Reshaping a nanobody against the UPF0235 protein ENI68_04025

The target was ENI68_04025, a UPF0235 protein from Gammaproteobacteria. Its site comprised a set of strands, one side of a helix, and loop segments that included stretches near both ends of the chain.

Target sequence: MTGATFYYWQGKTLVLRLHVQPRASRDEFCGLYGDSLKVRITAPPADGKANRHLRKYLATVFQVPTSRVNLLRGASSRSKQFTIENPRQLPGAIQPPNLKPRA

Starting nanobody sequence: EVQLLESGGGEVQPGGSLRLSCAASGFTVSSSYMSWYRQAPGKQREWVSTIESDGSIYYAESVKGRFTISRDNAKNTLYLQMSSLRAEDTAVYYCAKFDFEGGPFTLDIKTYWGQGTLVTVKP

Predicted complex (target, then binder):
């Protein structure tokens, strides 16, 4: 039984709720923040730099092109949601989608 | 061995109050990431509140202003004070401990759950 509420699936698209700490010494997942996954990134917070950096970082983690990683909410907020289409790799705390069997 | 034992659930009228307790053993509550979750019948488990090792506290929007998370380090116990209870607060409430191992490409979460305590808000 996982207690993780920082993600959900829409078909094969992963939706992540993130709490972002910019200007860190390295990019890394670093815990939970309520119902969000806490993530540190090296980018500064201003003018979309954090969002562009996150897009690239998440694309690397989930092994997809950056075009499959999109900001859903929180362009100017530390609380952000990203979508990742059909990720090729999942960190251990994220379970694959539970697709319905055919009736 | 990590153990979590919830207590304090019961039946209560709307607008009433209850205090839930989570007695912990095998680890120190004050140095841990601790949360309350709840699960109503037929619904997914829902995050309620968190207290981090550094004392930072967070609440789900649905409970802000009505619920208070706290801990007693001497008793190694986590609490949830619930007030202004509503029918939608009816659920089994779970205490949880989370251990994290993160990194640039790694996120492992070890989760420990209690067995839960039932809260029923009746008309």
């Amino acid at each position: 039984m996982t207690g993780a509420t920082f993600y959900y699936w829409q078909g094969k698209t992963l939706v992540l709720r993130l709490h972002v700490q910019p200007r860190a010494s390295r990019d890394e997942f670093c815990g939970l923040y309520g119902d969000s996954l806490k993530v540190r990134i090296t980018a500064p917070p201003a003018d979309g730099k954090a969002n562009r950096h996150l897009r690239k970082y998440l694309a690397t983690v989930f092994q997809v092109p950056t075009s499959r990683v999109n900001l859903l909410r929180g362009a100017s907020s530390r609380s952000k949601q990203f979508t990742i289409e059909n990720p090729r790799q999942l960190p251990g705390a994220i379970q694959p989608p539970n697709l319905k069997p055919r009736a | 061995e990590v153990q979590l034992l919830e207590s304090g659930g019961g039946e209560v009228q709307p607008g009433g109050s209850l205090r839930l307790s989570c007695a912990a053993s095998g680890f120190t509550v004050s140095s841990s990431y601790m949360s309350w979750y709840r699960q109503a019948p037929g619904k997914q488990r829902e995050w309620v509140s968190t207290i981090e090792s550094d004392g930072s506290i967070y609440y789900a929007e649905s409970v802000k202003g009505r619920f208070t998370i706290s801990r007693d380090n001497a008793k190694n116990t986590l609490y949830l004070q619930m007030s202004s209870l509503r029918a939608e607060d009816t659920a089994v409430y779970y205490c949880a401990k989370f251990d994290f191992e993160g990194g640039p490409f790694t996120l492992d979460i070890k989760t420990y759950w209690g067995q839960g305590t039932l809260v029923t808000v009746k008309p």

All structures and binding outcomes here came from computation, and none from experiment. The binder, a 123-residue nanobody, met the site with its three CDR loops and several framework residues. Numbering ran sequentially along each chain, without an antibody scheme. Each round made replacements in the best design so far, called the template, and was judged against it.

1. The first replacement was Y to R at position 33, in CDR1. The tyrosine lay against target L32 and hydrogen-bonded to the backbone of target L32 and G34. In this model, arginine appeared to leave the binder worse at binding the target. The variant could not be placed reliably, so its contacts were unknown, but a flexible, charged chain may have been a poor substitute for a ring that both packed and bonded. The template stayed unchanged.

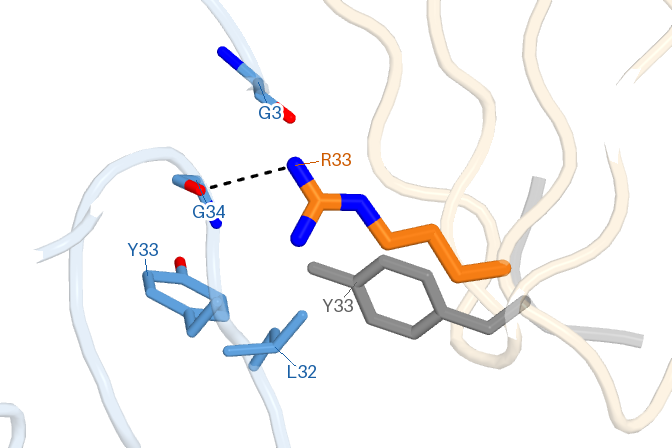
Y to R at binder position 33, with the old side chain gray, the new one orange, and target G3, L32, Y33 and G34 blue. In every panel, a dashed line is a polar contact in that particular model; only those that persist from model to model count as bonds in the text.

2. Next came G to L at position 103, in CDR3, where the glycine formed a backbone-to-backbone hydrogen bond with target F29. The predicted interface was plausibly far less stable. No dependable arrangement of the complex emerged. Glycine permits backbone angles that other residues resist, and the loop may have needed them to reach the target strand. G103 was kept.

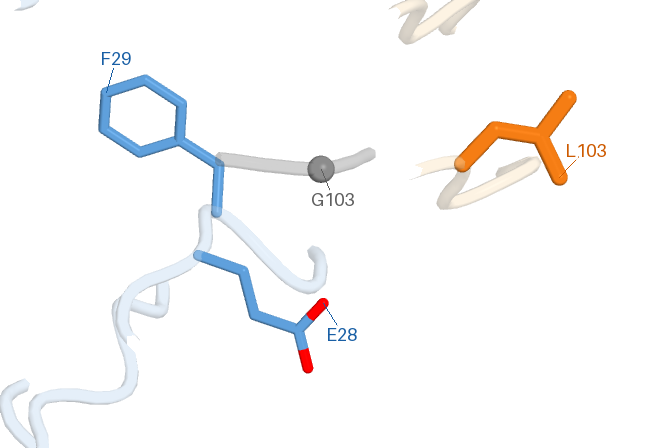
G to L at position 103, laid onto the template's pose beside target E28 and F29.

3. This round made L to N at position 107, in CDR3. The leucine nestled among target F6, F29, L37, P91 and A93, while its backbone bonded to that of target G92 and A93. The computed consequence was greatly weakened binding. The binder's placement became uncertain, probably because a polar amide pays to shed water and gains little among hydrophobic side chains. L107 remained.

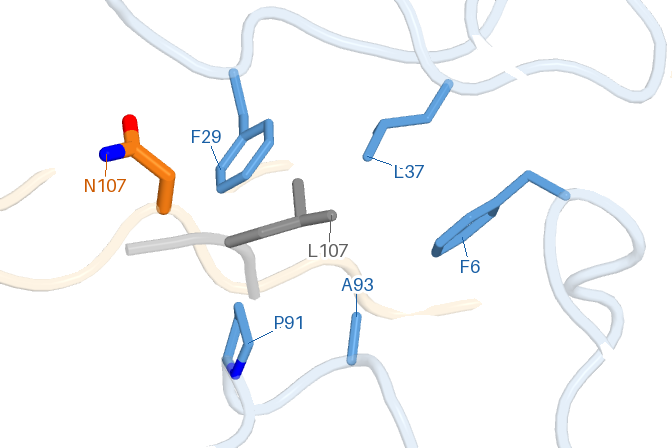
L to N at position 107, overlaid on the template's pose among target F6, F29, L37, P91 and A93.

4. The replacement G to S at position 103 put a small polar side chain on the residue bonded to the backbone of target F29. In this model, serine appeared to leave the binder far worse at binding. There was no trustworthy structure to inspect. That even serine was costly suggested a problem of backbone shape more than bulk, and the template kept its glycine.

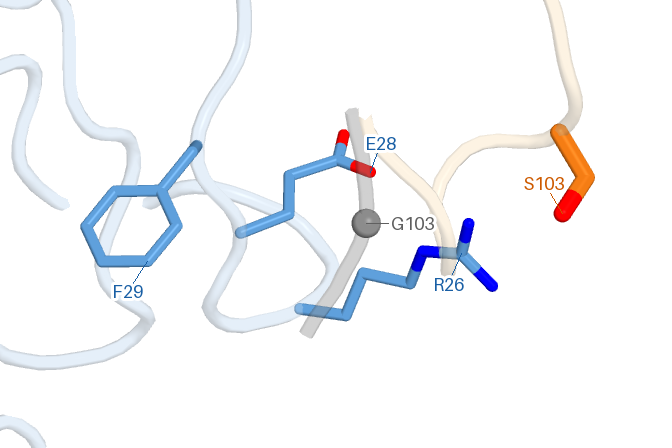
G to S at position 103, laid onto the template's pose near target R26, E28 and F29.

5. Two replacements came together: Y to S at position 58, in CDR2, and F to I at position 98, in CDR3. The tyrosine had rested on target Y33, and the phenylalanine on target G3 and L32. The modelled interface was plausibly more stable. S58 only grazed target G34, while I98 kept the contact with target L32. The smaller hydrophobic residue may have fitted more comfortably, but neither replacement could be credited alone. Both entered the template.

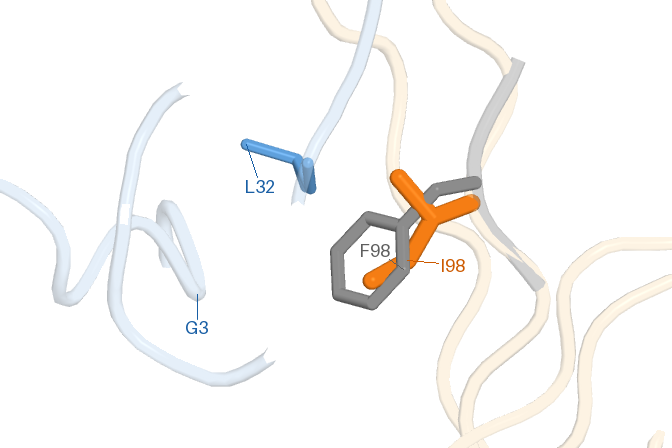
F to I at position 98, with target G3 and L32.

6. This round paired E to S at position 101 with T to Y at position 106, both in CDR3. The glutamate had no lasting target contact, and the threonine merely brushed target F29. The predicted consequence was roughly preserved binding. S101 likewise found no steady partner, and Y106 still only brushed F29, suggesting that both side chains lay largely outside the interface. Neither was adopted.

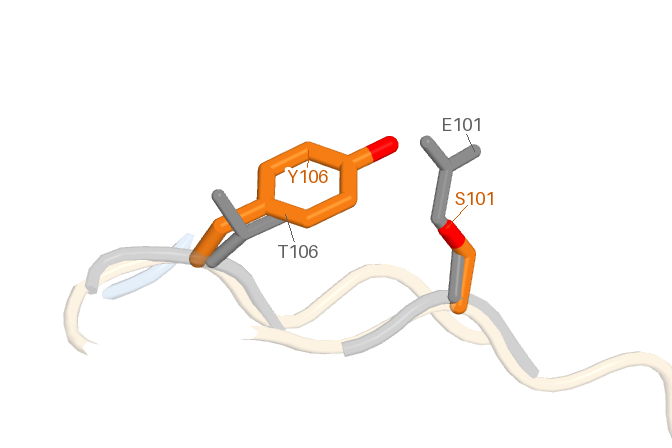
E to S at position 101 and T to Y at position 106, with no target residue near enough to draw.

7. The replacement I to L at position 109 altered a CDR3 residue that sat against target F6, L32 and A93. In this model, it appeared to leave the binder no better or worse at binding. Leucine kept target L32 and A93 but lost F6, so a hydrophobic side chain of equal size seemed sufficient despite its different branching. The template retained I109.

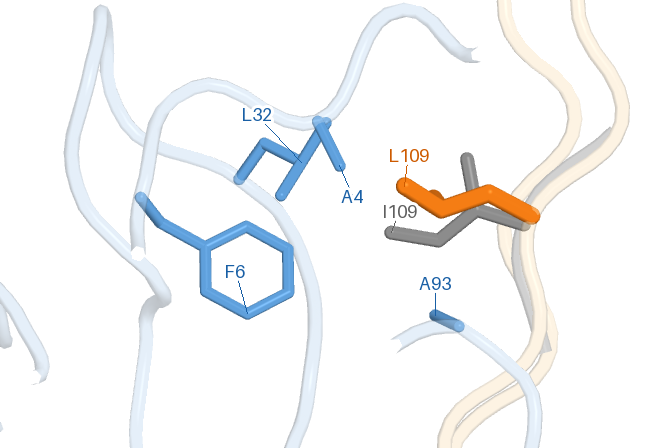
I to L at position 109, with target A4, F6, L32 and A93.

8. In CDR2, S to H at position 58 replaced the serine that grazed target G34. The computed interface was plausibly more stable. Histidine lay against target Y33, restoring a contact made by the original tyrosine, probably because a ring offered that aromatic residue a surface that serine could not. H58 joined the template, although histidine and tyrosine were never compared in otherwise identical binders.

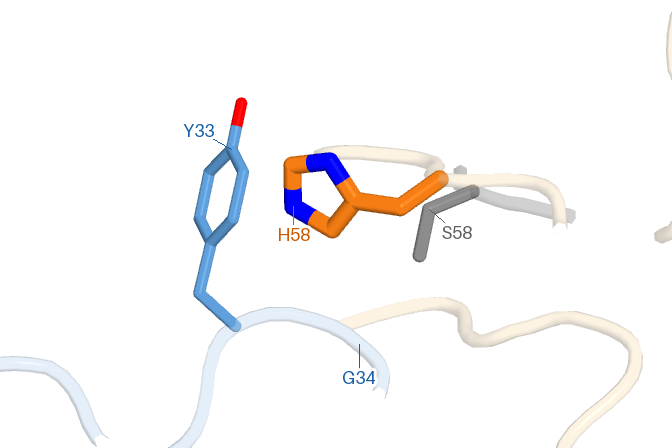
S to H at position 58, with target Y33 and G34.

9. The replacement I to L at position 109 was repeated on the new template, where isoleucine still touched target F6, L32 and A93. The expected consequence was essentially preserved binding. Leucine exchanged target F6 for A4. Elsewhere, binder W47 gained contact with target T5, and binder H58 with target G34. These shifts apparently brought no net benefit, and I109 stayed.

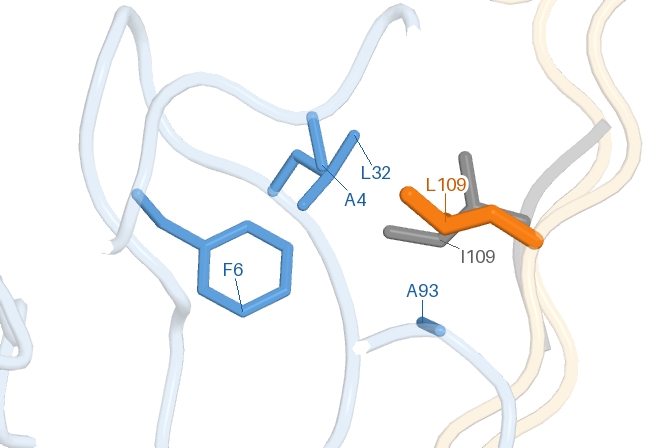
I to L at position 109, shown among target A4, F6, L32 and A93.

10. Next was L to V at position 107. In this template the leucine contacted target F6, F29, L37, P91, A93 and I94. The predicted interface was plausibly as stable as before. Valine no longer reached target F6 or I94, but it held the other contacts and the backbone bonds to target G92 and A93. Set beside asparagine, this suggested that hydrophobic character mattered more than length. The template kept L107.

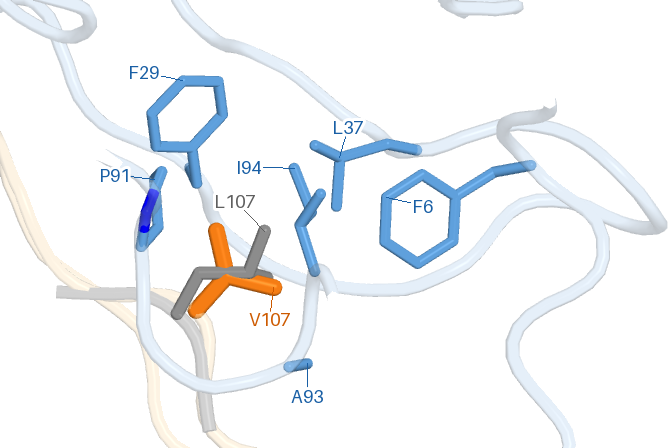
L to V at position 107, with target F6, F29, L37, P91, A93 and I94.

11. The replacement G to W at position 103 added a large aromatic group where glycine bonded to the backbone of target F29. In this model, it appeared to leave the binder worse at binding. Tryptophan lay against target R26 and E28, and binder G102 took over the bond to F29. Binder E52 gained a salt bridge to target K38, and binder F105 reached target Y57, but binder W47, I98 and F100 lost contact with target D35, L32 and F29, respectively. The rearrangement may have partly offset the loss of glycine. It was not carried forward.

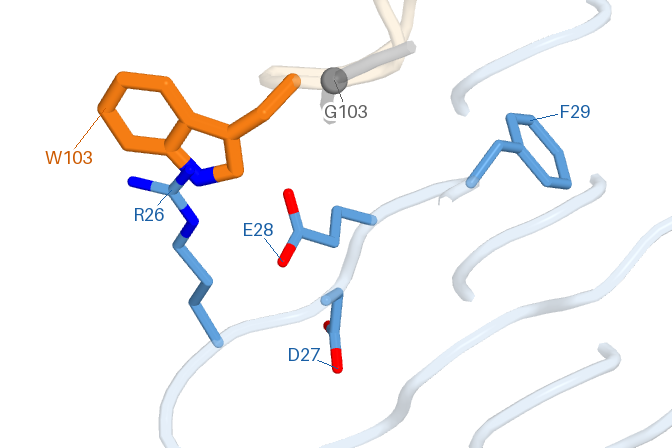
G to W at position 103, with target R26, D27, E28 and F29.

12. This round made F to S at position 100, in CDR3, where the ring covered target F29, C30, G31, L32 and L37. The predicted consequence was strengthened binding. Serine only skimmed target C30, G31 and L32. Binder Y33 regained a hydrogen bond to the backbone of target G34, while binder F105 lost target T60 and binder L107 lost target P91 and I94. The contacts alone did not explain the gain, though removing the ring may have let the binder settle with less strain. S100 entered the template.

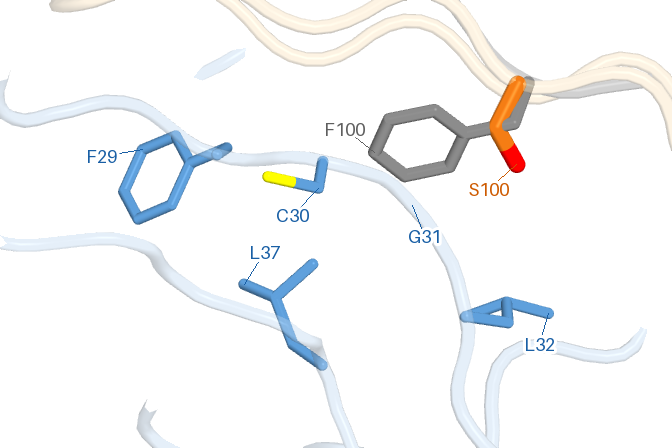
F to S at position 100, with target F29, C30, G31, L32 and L37.

13. Near the end of CDR3, T to P at position 111 replaced a residue in only glancing contact with target G3. The modelled interface was plausibly much less stable. No reliable binding geometry was found. So faint a contact could hardly explain the loss; more likely, proline's rigid ring and missing amide hydrogen disturbed the base of the loop. T111 was retained.

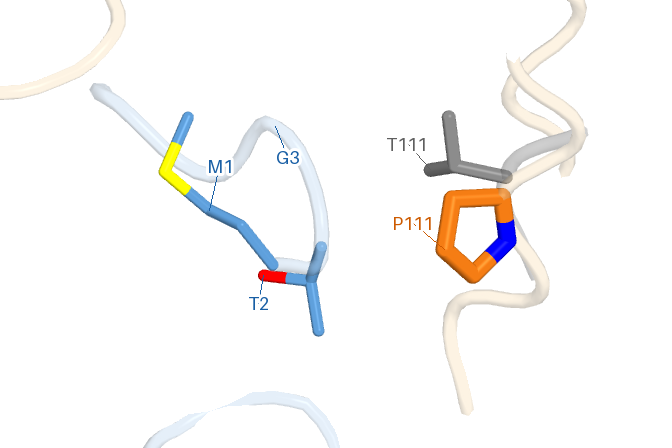
T to P at position 111, overlaid on the template's pose near target M1, T2 and G3.

14. The replacement P to N at position 104 changed a CDR3 residue whose backbone hydrogen-bonded to target Y57, in the helix. In this model, it appeared to leave the binder far worse at binding. Asparagine lacked that bond and made only faint contact with target D27, E28, Y57 and V61. Binder R45 also lost target M1. Proline had probably held the loop in a shape suited to the bond, and it stayed.

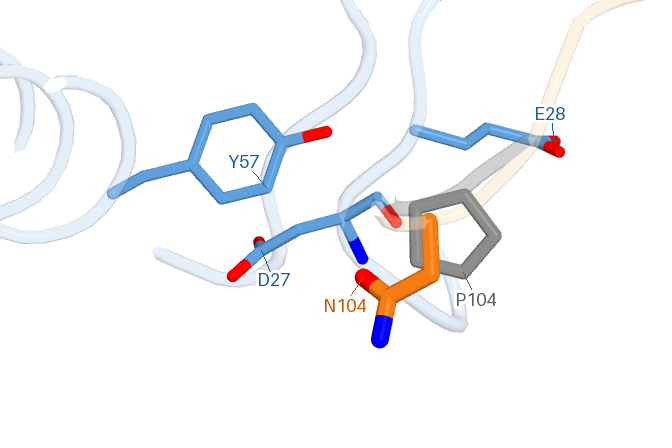
P to N at position 104, with target D27, E28 and Y57.

15. Next, G to D at position 103 placed a charge on the backbone partner of target F29. The computed interface was plausibly far less stable. The complex could not be modelled with confidence. Repulsion from target E28 may have contributed, but the loss of glycine's backbone freedom better fitted all the replacements tried here. The template was unchanged.

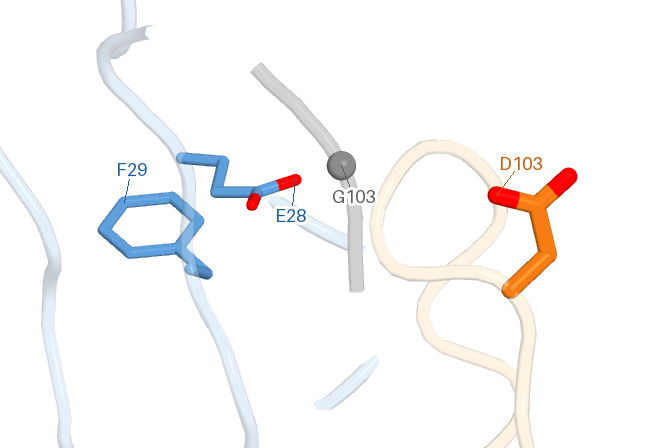
G to D at position 103, laid onto the template's pose beside target E28 and F29.

16. This round combined G to W at position 102 with L to D at position 107, both in CDR3. The glycine lightly touched target F29, while the leucine sat among target F6, F29, L37 and A93. The predicted consequence was severely weakened binding. No credible placement remained. Burying a carboxylate was a likely cause, given the asparagine result, but tryptophan could also have distorted the loop, and the effects were not separated. Both were discarded.

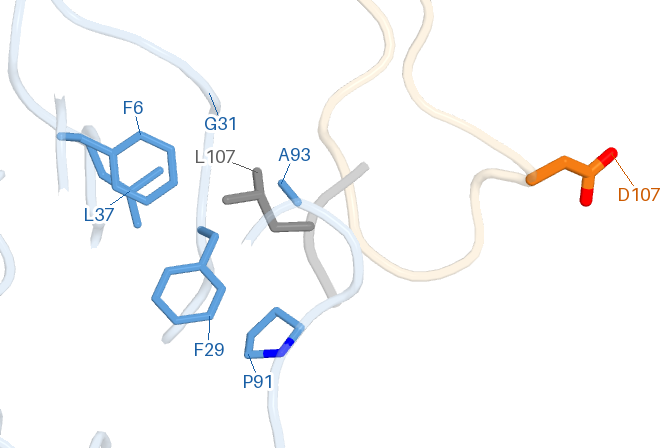
L to D at position 107, overlaid on the template's pose among target F6, F29, L37 and A93.

17. The replacement I to D at position 109 put an acid where isoleucine met target F6, L32 and A93. In this model, it appeared to leave the binder far worse at binding. Its contacts could not be established. Since leucine had been tolerated, the likely difficulty was a charge on a hydrophobic surface with nothing to balance it. I109 remained.

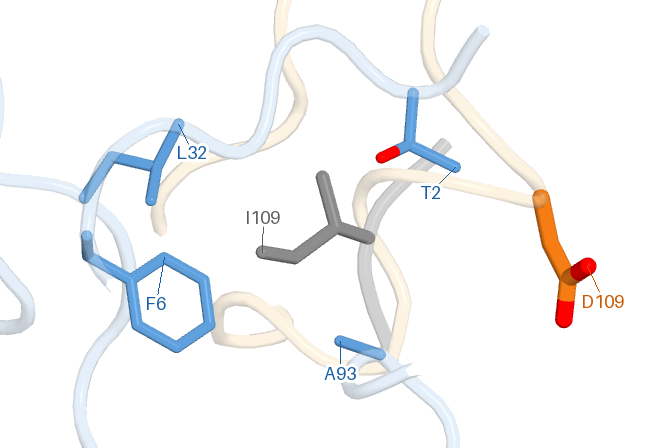
I to D at position 109, laid onto the template's pose near target T2, F6, L32 and A93.

The best design overall was the template from round 12, carrying Y to H at position 58, F to I at position 98 and F to S at position 100. It was predicted to bind far better than the starting nanobody, with moderate confidence in the modelled interface.

Final nanobody sequence: EVQLLESGGGEVQPGGSLRLSCAASGFTVSSSYMSWYRQAPGKQREWVSTIESDGSIHYAESVKGRFTISRDNAKNTLYLQMSSLRAEDTAVYYCAKIDSEGGPFTLDIKTYWGQGTLVTVKP

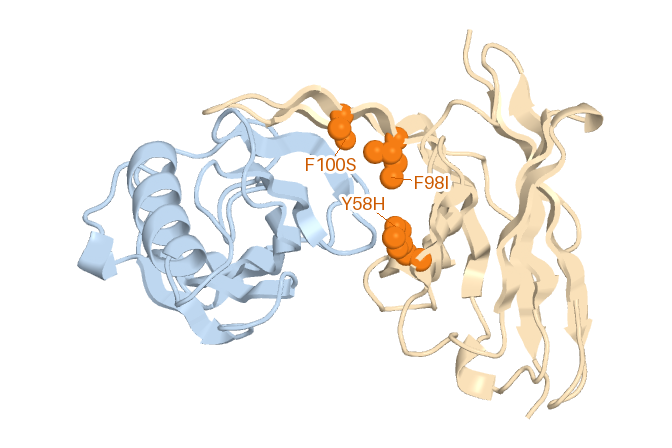
The whole final complex, with the target pale blue, the binder pale orange, and side chains that differ from the start as orange spheres.

Taken together, the predictions favored a binder anchored by hydrophobic side chains in CDR3. Position 107 suited leucine or valine against target F29, L37 and A93, with backbone bonds to target G92 and A93. Position 109 suited isoleucine or leucine against target L32 and A93. Binder G103 and P104 appeared to shape the loop for its bonds to target F29 and Y57, beside binder F105 on target V61.

Around that core, the predictions favored tyrosine over arginine at binder position 33, histidine over serine at 58, and serine over phenylalanine at 100, despite the ring's broader contact. Isoleucine at 98 was compatible but never assessed alone. Binder framework residues Y37, R45, W47 and W113 also met the target but were not varied. The replacements to avoid, by these predictions, were a polar residue at 107, an acid at 109, proline at 111, and the loss of either G103 or P104.